A binder for this site on molybdenum cofactor cytidylyltransferase faced a problem of mixed chemistry. Across helices and adjoining loops, the target presented a tryptophan and several small side chains among charged residues, most of them acidic. Covering nonpolar surface is generally favorable, but stripping water from nearby charges is costly unless they find new partners.

Target sequence: MFVTGLVLAADGSPRLGVPRQLLAYRGETLLGAALDTARDCGFDQLVVTLGTAADQIRDRIDLDGVRVVDTPHADTGSSSIVPALDAVDRRTDGLVVLRGDQPGITSAAVWSLVAEAATPIGVTRYDDGRGYPCWFGRETFGSLRSLRSDQDLWPLIETGPHPVTDVDALGNLPLSVDTWDDYQTLVGHYTAEPAPPAPISTRARRPSHTRTNL

Starting sequence of the 69-residue minibinder: SEARKAEILRKQEMVNQAVREAGISRSEVRAEMLDFVKFEKEAKKSGEEGLRAIIAYLDDLIAKVRRMG

Structure prediction before any mutation:
């Protein structure tokens, strides 16, 4: 089975005033940490969508082995998933979608999702709700191409034409970052642990995930 | 307990770190990771005893991965 990972990192950051992808996290960047997790998953292909911060991201983040898709309009409501599908290897049997601002997503959650073969659609079920990672079998790619924005992903999952399987993961929904309160909550969880030595001094928000408030 | 769930998440990251430090590919540990996923799914049915079993499994897995490098 050929599995492609897709890291969504094209979101704009209007409530932060700086690219969320470049916020400091555990001695690296927020997106850098998310990509490290994606690499730990051992996908046959790894794709990242970037928005208007793409040049700054390329300057600061290791993208070796990652197929980069520039989607400069995705932060204004267009889908980044639709252009990304053109970059997906034709051998792909299924797509695992992750968020670049959720460094708390674990490789174990991805492996559980893939192992349960949640075809046509799989979602991760946490203690407090459904979230990422999500699985989309190749038979769903036609539906994904019809998305008008990345915000339409959850309506497709919840009310669309495809059967959906929930796959359990331990713990609560991984924090995502859209505001400074979100960031402070995320790094407060990090700085409460005895190591690593490089804590973050700013704040962040939760649980508004994307613009769809998932 | 929430403390045990948090410990499990930290030890999952320690497995990933051990793989990176051992310089081995993810394909070399794919079977071990799938075995862990199957174990975790079943162990979660046993409440706190299951969480302790998952922690012990992860400690053994970390040690195994370190020996592979």

All structures, and all judgments of whether a mutation strengthened, weakened or maintained binding, were computed rather than measured. Each candidate was made from the current lead, initially the starting design, and compared with it.

## Candidate 1: M33W

Met33 lay in the binder's second helix, and its contacts were unknown because the starting design could not be placed reliably on the target. With tryptophan there, predicted binding was essentially unchanged. Trp33 rested against the target's Ala108 and Trp111 and hydrogen-bonded to Ser112, but these contacts brought no evident advantage, and the starting design was retained.

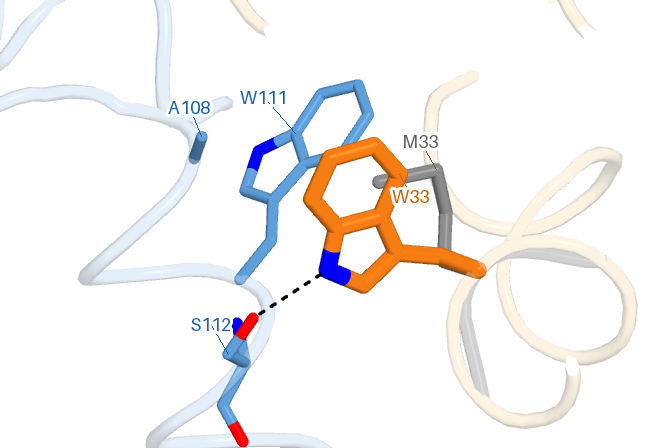
M33W beside target Ala108, Trp111 and Ser112 (blue), with the old side chain in gray, the new in orange, and the old binder laid onto the new pose. The close-ups each come from a single predicted structure, whose polar contacts are dashed; only those that persist from model to model count as bonds in the text.

## Candidate 2: R26A

The binder's Arg26, earlier in the same helix and likewise without assignable contacts, was shortened to alanine. Predicted affinity increased greatly, and this candidate became the current lead. Ala26 sat against the target's Asp40. Although arginine might seem a natural partner for aspartate, the helix probably approached too closely here to accommodate a long side chain.

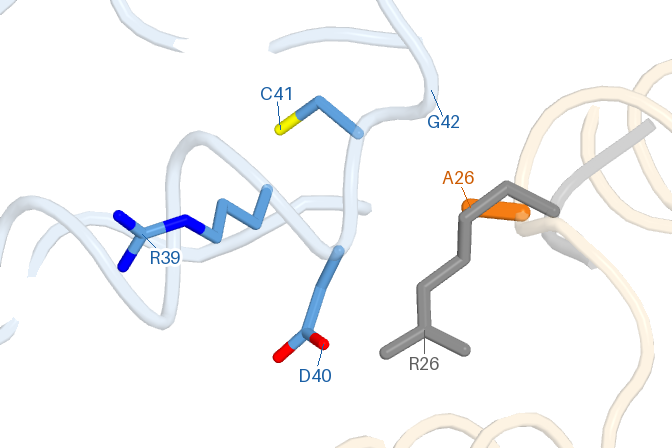
R26A with target Arg39, Asp40, Cys41 and Gly42.

## Candidate 3: M33V

In the current lead, Met33 leaned on the target's Trp111. When valine replaced it, computed binding went down sharply. Val33 still reached Trp111, and binder Leu9 gained contact with target Leu170, but binder Leu34 and Val37 parted from Trp111 and Ala108, respectively. A short, β-branched residue may have seated the helix less well against this patch.

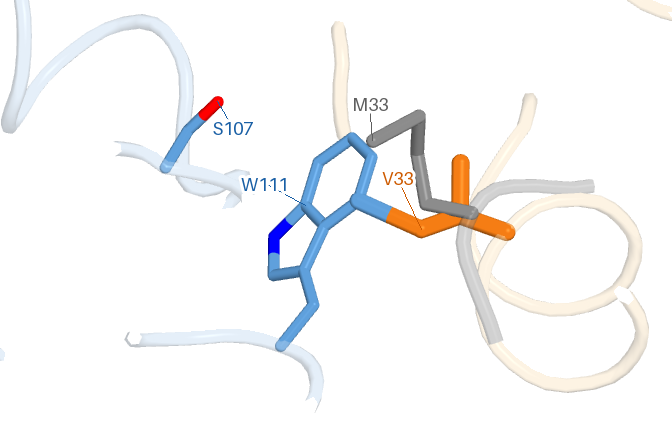
M33V with target Ser107 and Trp111.

## Candidate 4: V37M

One turn along the binder helix, Val37 nestled among the target's Ala108, Trp111 and Ser112. Methionine was predicted to diminish binding severely. It kept those partners and added Ala115, but the binder shifted. Despite new contacts elsewhere, its Lys5 lost a salt bridge to target Asp127, and its Ile8 left target Leu170. The longer side chain apparently fitted only by displacing the rest of the interface.

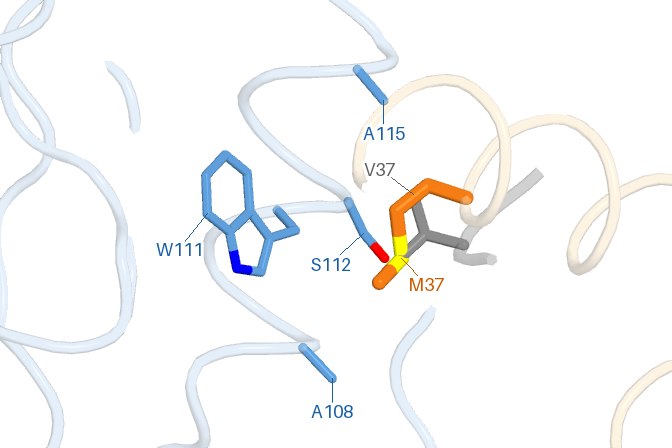
V37M with target Ala108, Trp111, Ser112 and Ala115.

## Candidate 5: N16W

Asn16, in the binder's first helix, lay against the target's Asp40 and hydrogen-bonded to both Asp40 and Ser107. Mutation to tryptophan caused a large decrease in predicted affinity, and no reliable binding arrangement emerged. The bulky indole probably could neither fit the space nor reproduce the small amide's hydrogen bonds.

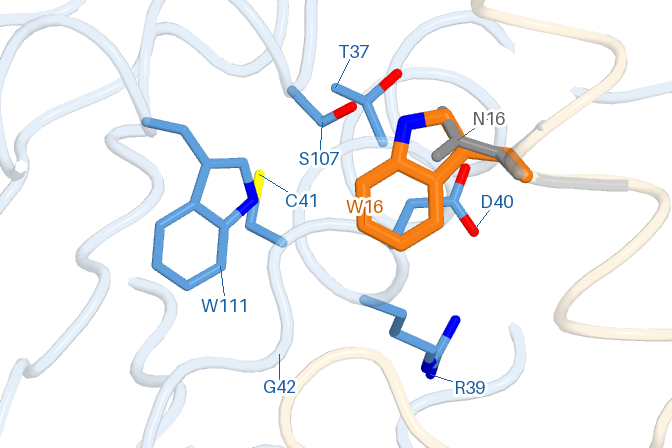
N16W laid onto the earlier design's pose, with target residues including Asp40, Ser107 and Trp111.

## Candidate 6: K44T

Threonine replaced the binder's Lys44, a second-helix residue that only grazed the target's Asp168, Ala169 and Leu170. Computed binding stayed about level, and the mutation was not carried forward. Thr44 made no persistent contact with the target, suggesting that the lysine had contributed little.

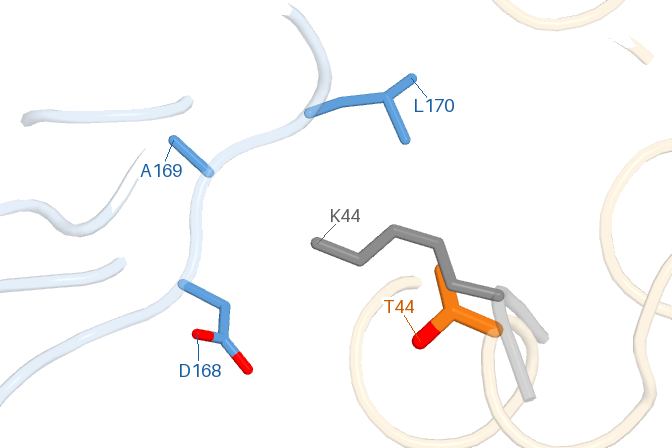
K44T with target Asp168, Ala169 and Leu170.

## Candidate 7: R20P

Arg20, in the binder's first helix, formed a salt bridge with the target's Asp40. Predicted binding was reduced by the change to proline, which found no lasting partner on the target. Loss of the charge pair was a plausible cause, although proline, lacking a backbone amide hydrogen, may also have disturbed the helix.

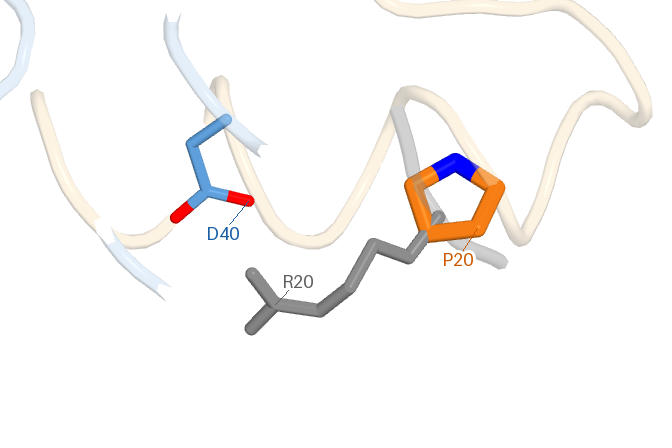
R20P with target Asp40.

## Candidate 8: R30I

From the binder's second helix, Arg30 paired with the target's Asp44 and lay against Trp111. With isoleucine in its place, computed binding went down steeply, and the binder could no longer be positioned with confidence. A branched hydrocarbon presumably lacked the reach and polarity to suit the acidic loop.

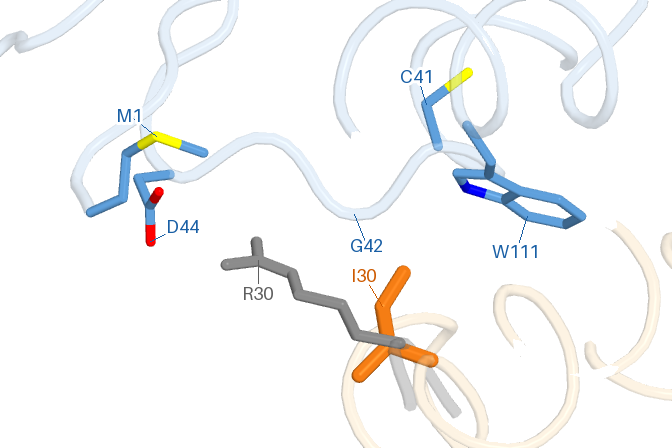
R30I with target Met1, Cys41, Gly42, Asp44 and Trp111.

## Candidate 9: K41Y

The binder's Lys41, further along that helix, ran alongside the target's Glu116 and formed a salt bridge with it. Tyrosine greatly reduced predicted binding. Tyr41 merely brushed target Asp168, and binder Val37 lost contact with target Ala108. The charge pair had probably helped hold this end of the helix in place.

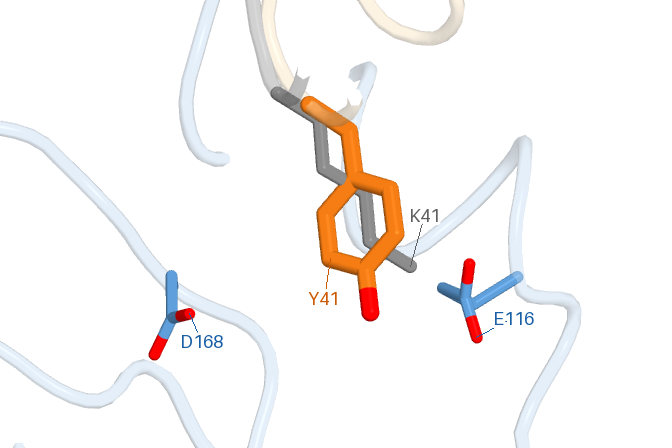
K41Y with target Glu116 and Asp168.

## Candidate 10: V37N

Binder Val37, in contact with the target's Ala108, Trp111 and Ser112, was exchanged for asparagine, which is similar in size but polar. Predicted affinity decreased drastically, leaving no trustworthy model of the complex. Burying an amide here was probably costly. Together with V37M, this suggested that the position needed both compactness and nonpolar character.

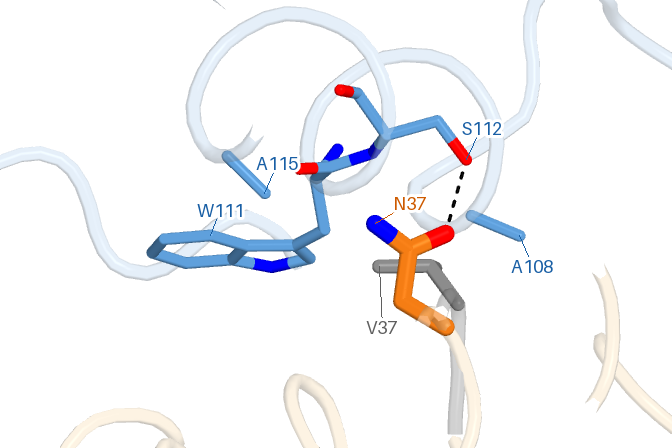
V37N with target Ala108, Trp111, Ser112 and Ala115.

## Candidate 11: F36Y

Phe36, in the binder's second helix, made only glancing contact with the target's Ala108. Adding a hydroxyl to its ring was predicted to boost binding, and the current lead became R26A/F36Y. Tyr36 itself still only skimmed Ala108. Elsewhere, binder Glu40 met target Leu170 while binder Lys5 left it, and binder Glu2 approached the like-charged target Asp127. These mixed changes did not clearly explain the gain.

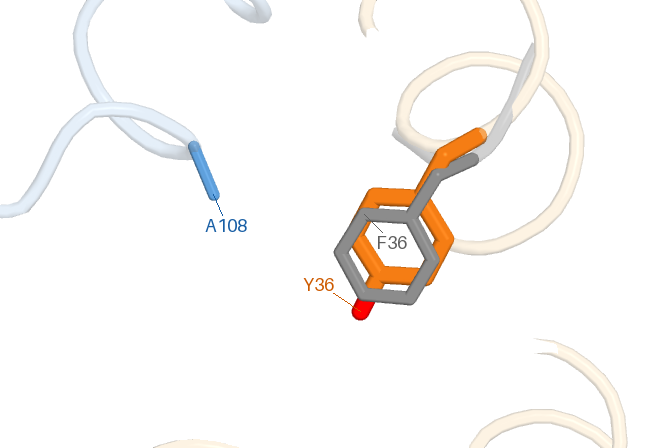
F36Y with target Ala108.

## Candidate 12: R30K

Lysine replaced binder Arg30, which now hydrogen-bonded to the backbone of target Gly42 as well as engaging Asp44 and Trp111. Predicted affinity was about the same, and arginine was kept. Lys30 made only marginal contact with target Met1, so arginine's particular interactions appeared dispensable in this background. The contrast with isoleucine suggested that a long, flexible, positive side chain mattered more than any one contact.

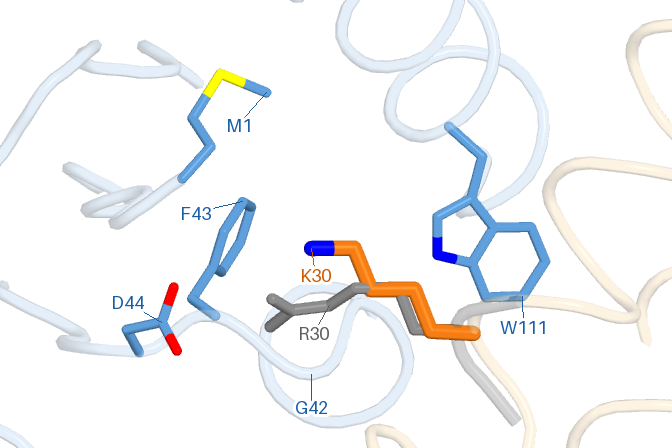
R30K with target Met1, Gly42, Phe43, Asp44 and Trp111.

## Candidate 13: M33W

Binder Met33, resting on the target's Trp111, was again changed to tryptophan, this time alongside R26A/F36Y. Computed binding went up, and the mutation joined the current lead. Trp33 spread across target Ser107, Ala108 and Trp111, and binder Tyr36 settled onto Ala108. Binder Glu13 also exchanged its proximity to the like-charged target Asp40 for a salt bridge with target Arg26. The broad ring probably covered the patch more fully, a benefit that may have depended on the mutations acquired since candidate 1.

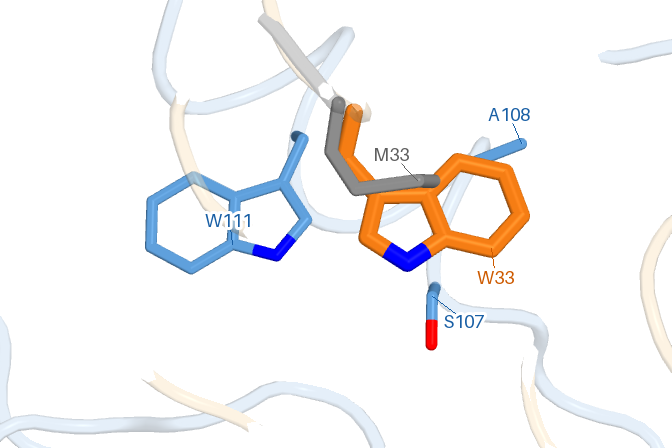
M33W with target Ser107, Ala108 and Trp111.

## Candidate 14: L9F

Leu9, in the binder's first helix, lay just within reach of the target's Thr106 and Leu170. Phenylalanine left predicted binding practically unchanged and was not adopted. Its ring lay against target Leu170 and Gly171, but fuller contact with this loop apparently offered little net benefit.

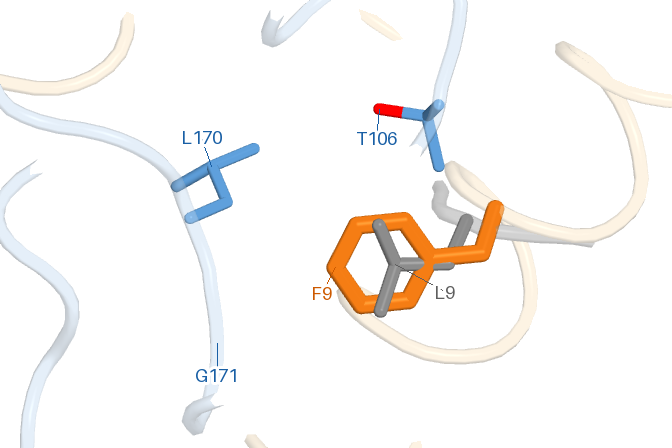
L9F with target Thr106, Leu170 and Gly171.

## Candidate 15: L34I

Leu34, in the binder's second helix, touched the target's Trp111 and Ala115. Its isomer isoleucine made no appreciable difference to computed binding, so leucine stayed. Ile34 retained only Trp111. Binder Val37 lost contact with that residue, and binder Lys5 replaced Glu40 against target Leu170. The interface seemed able to absorb this modest change in nonpolar shape.

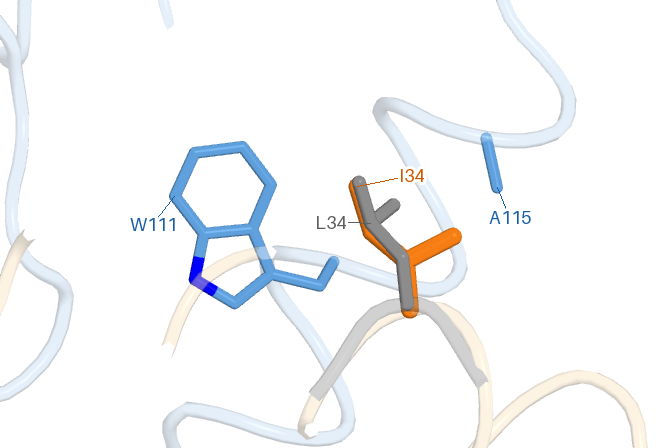
L34I with target Trp111 and Ala115.

## The resulting design and the preferences of the site

The best design overall was candidate 13, R26A/M33W/F36Y, whose predicted binding was greatly improved over that of the starting design.

Final sequence: SEARKAEILRKQEMVNQAVREAGISASEVRAEWLDYVKFEKEAKKSGEEGLRAIIAYLDDLIAKVRRMG

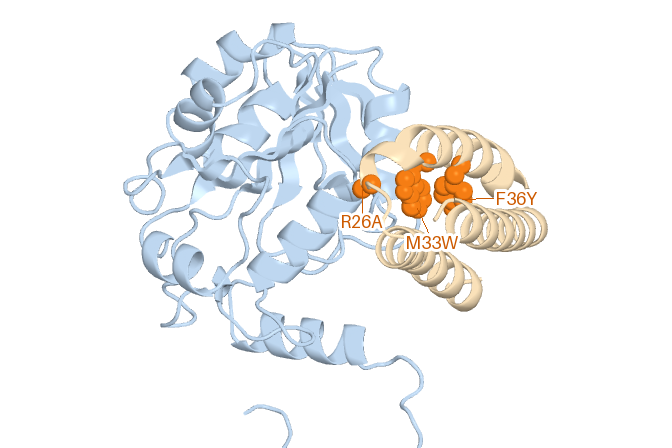
The whole final complex, with the target in pale blue, the binder in pale orange, and the side chains changed by R26A/M33W/F36Y as orange spheres.

The predictions favored a binder whose second helix laid a well-fitted nonpolar face over the target's Ala108 and Trp111. At binder position 33, tryptophan was preferred once Ala26 and Tyr36 were present, whereas valine fared far worse than methionine. Position 37 called for compact, nonpolar valine, and position 34 accepted leucine or isoleucine. Small alanine suited position 26, next to target Asp40, and tyrosine outperformed phenylalanine at position 36 for reasons that remained unclear.

Around this core, the predictions favored polar partners for the target's acidic residues: binder Asn16 and Arg20 at Asp40, binder Lys41 at Glu116, and arginine or lysine at binder position 30, near the Asp44 loop. Binder positions 9 and 44 were indifferent to the mutations tried. The choices to avoid, on this computed evidence, were a long arginine at 26, a bulky ring at 16, proline at 20, uncharged replacements at 30 or 41, a short branched residue at 33, and a longer or polar side chain at 37.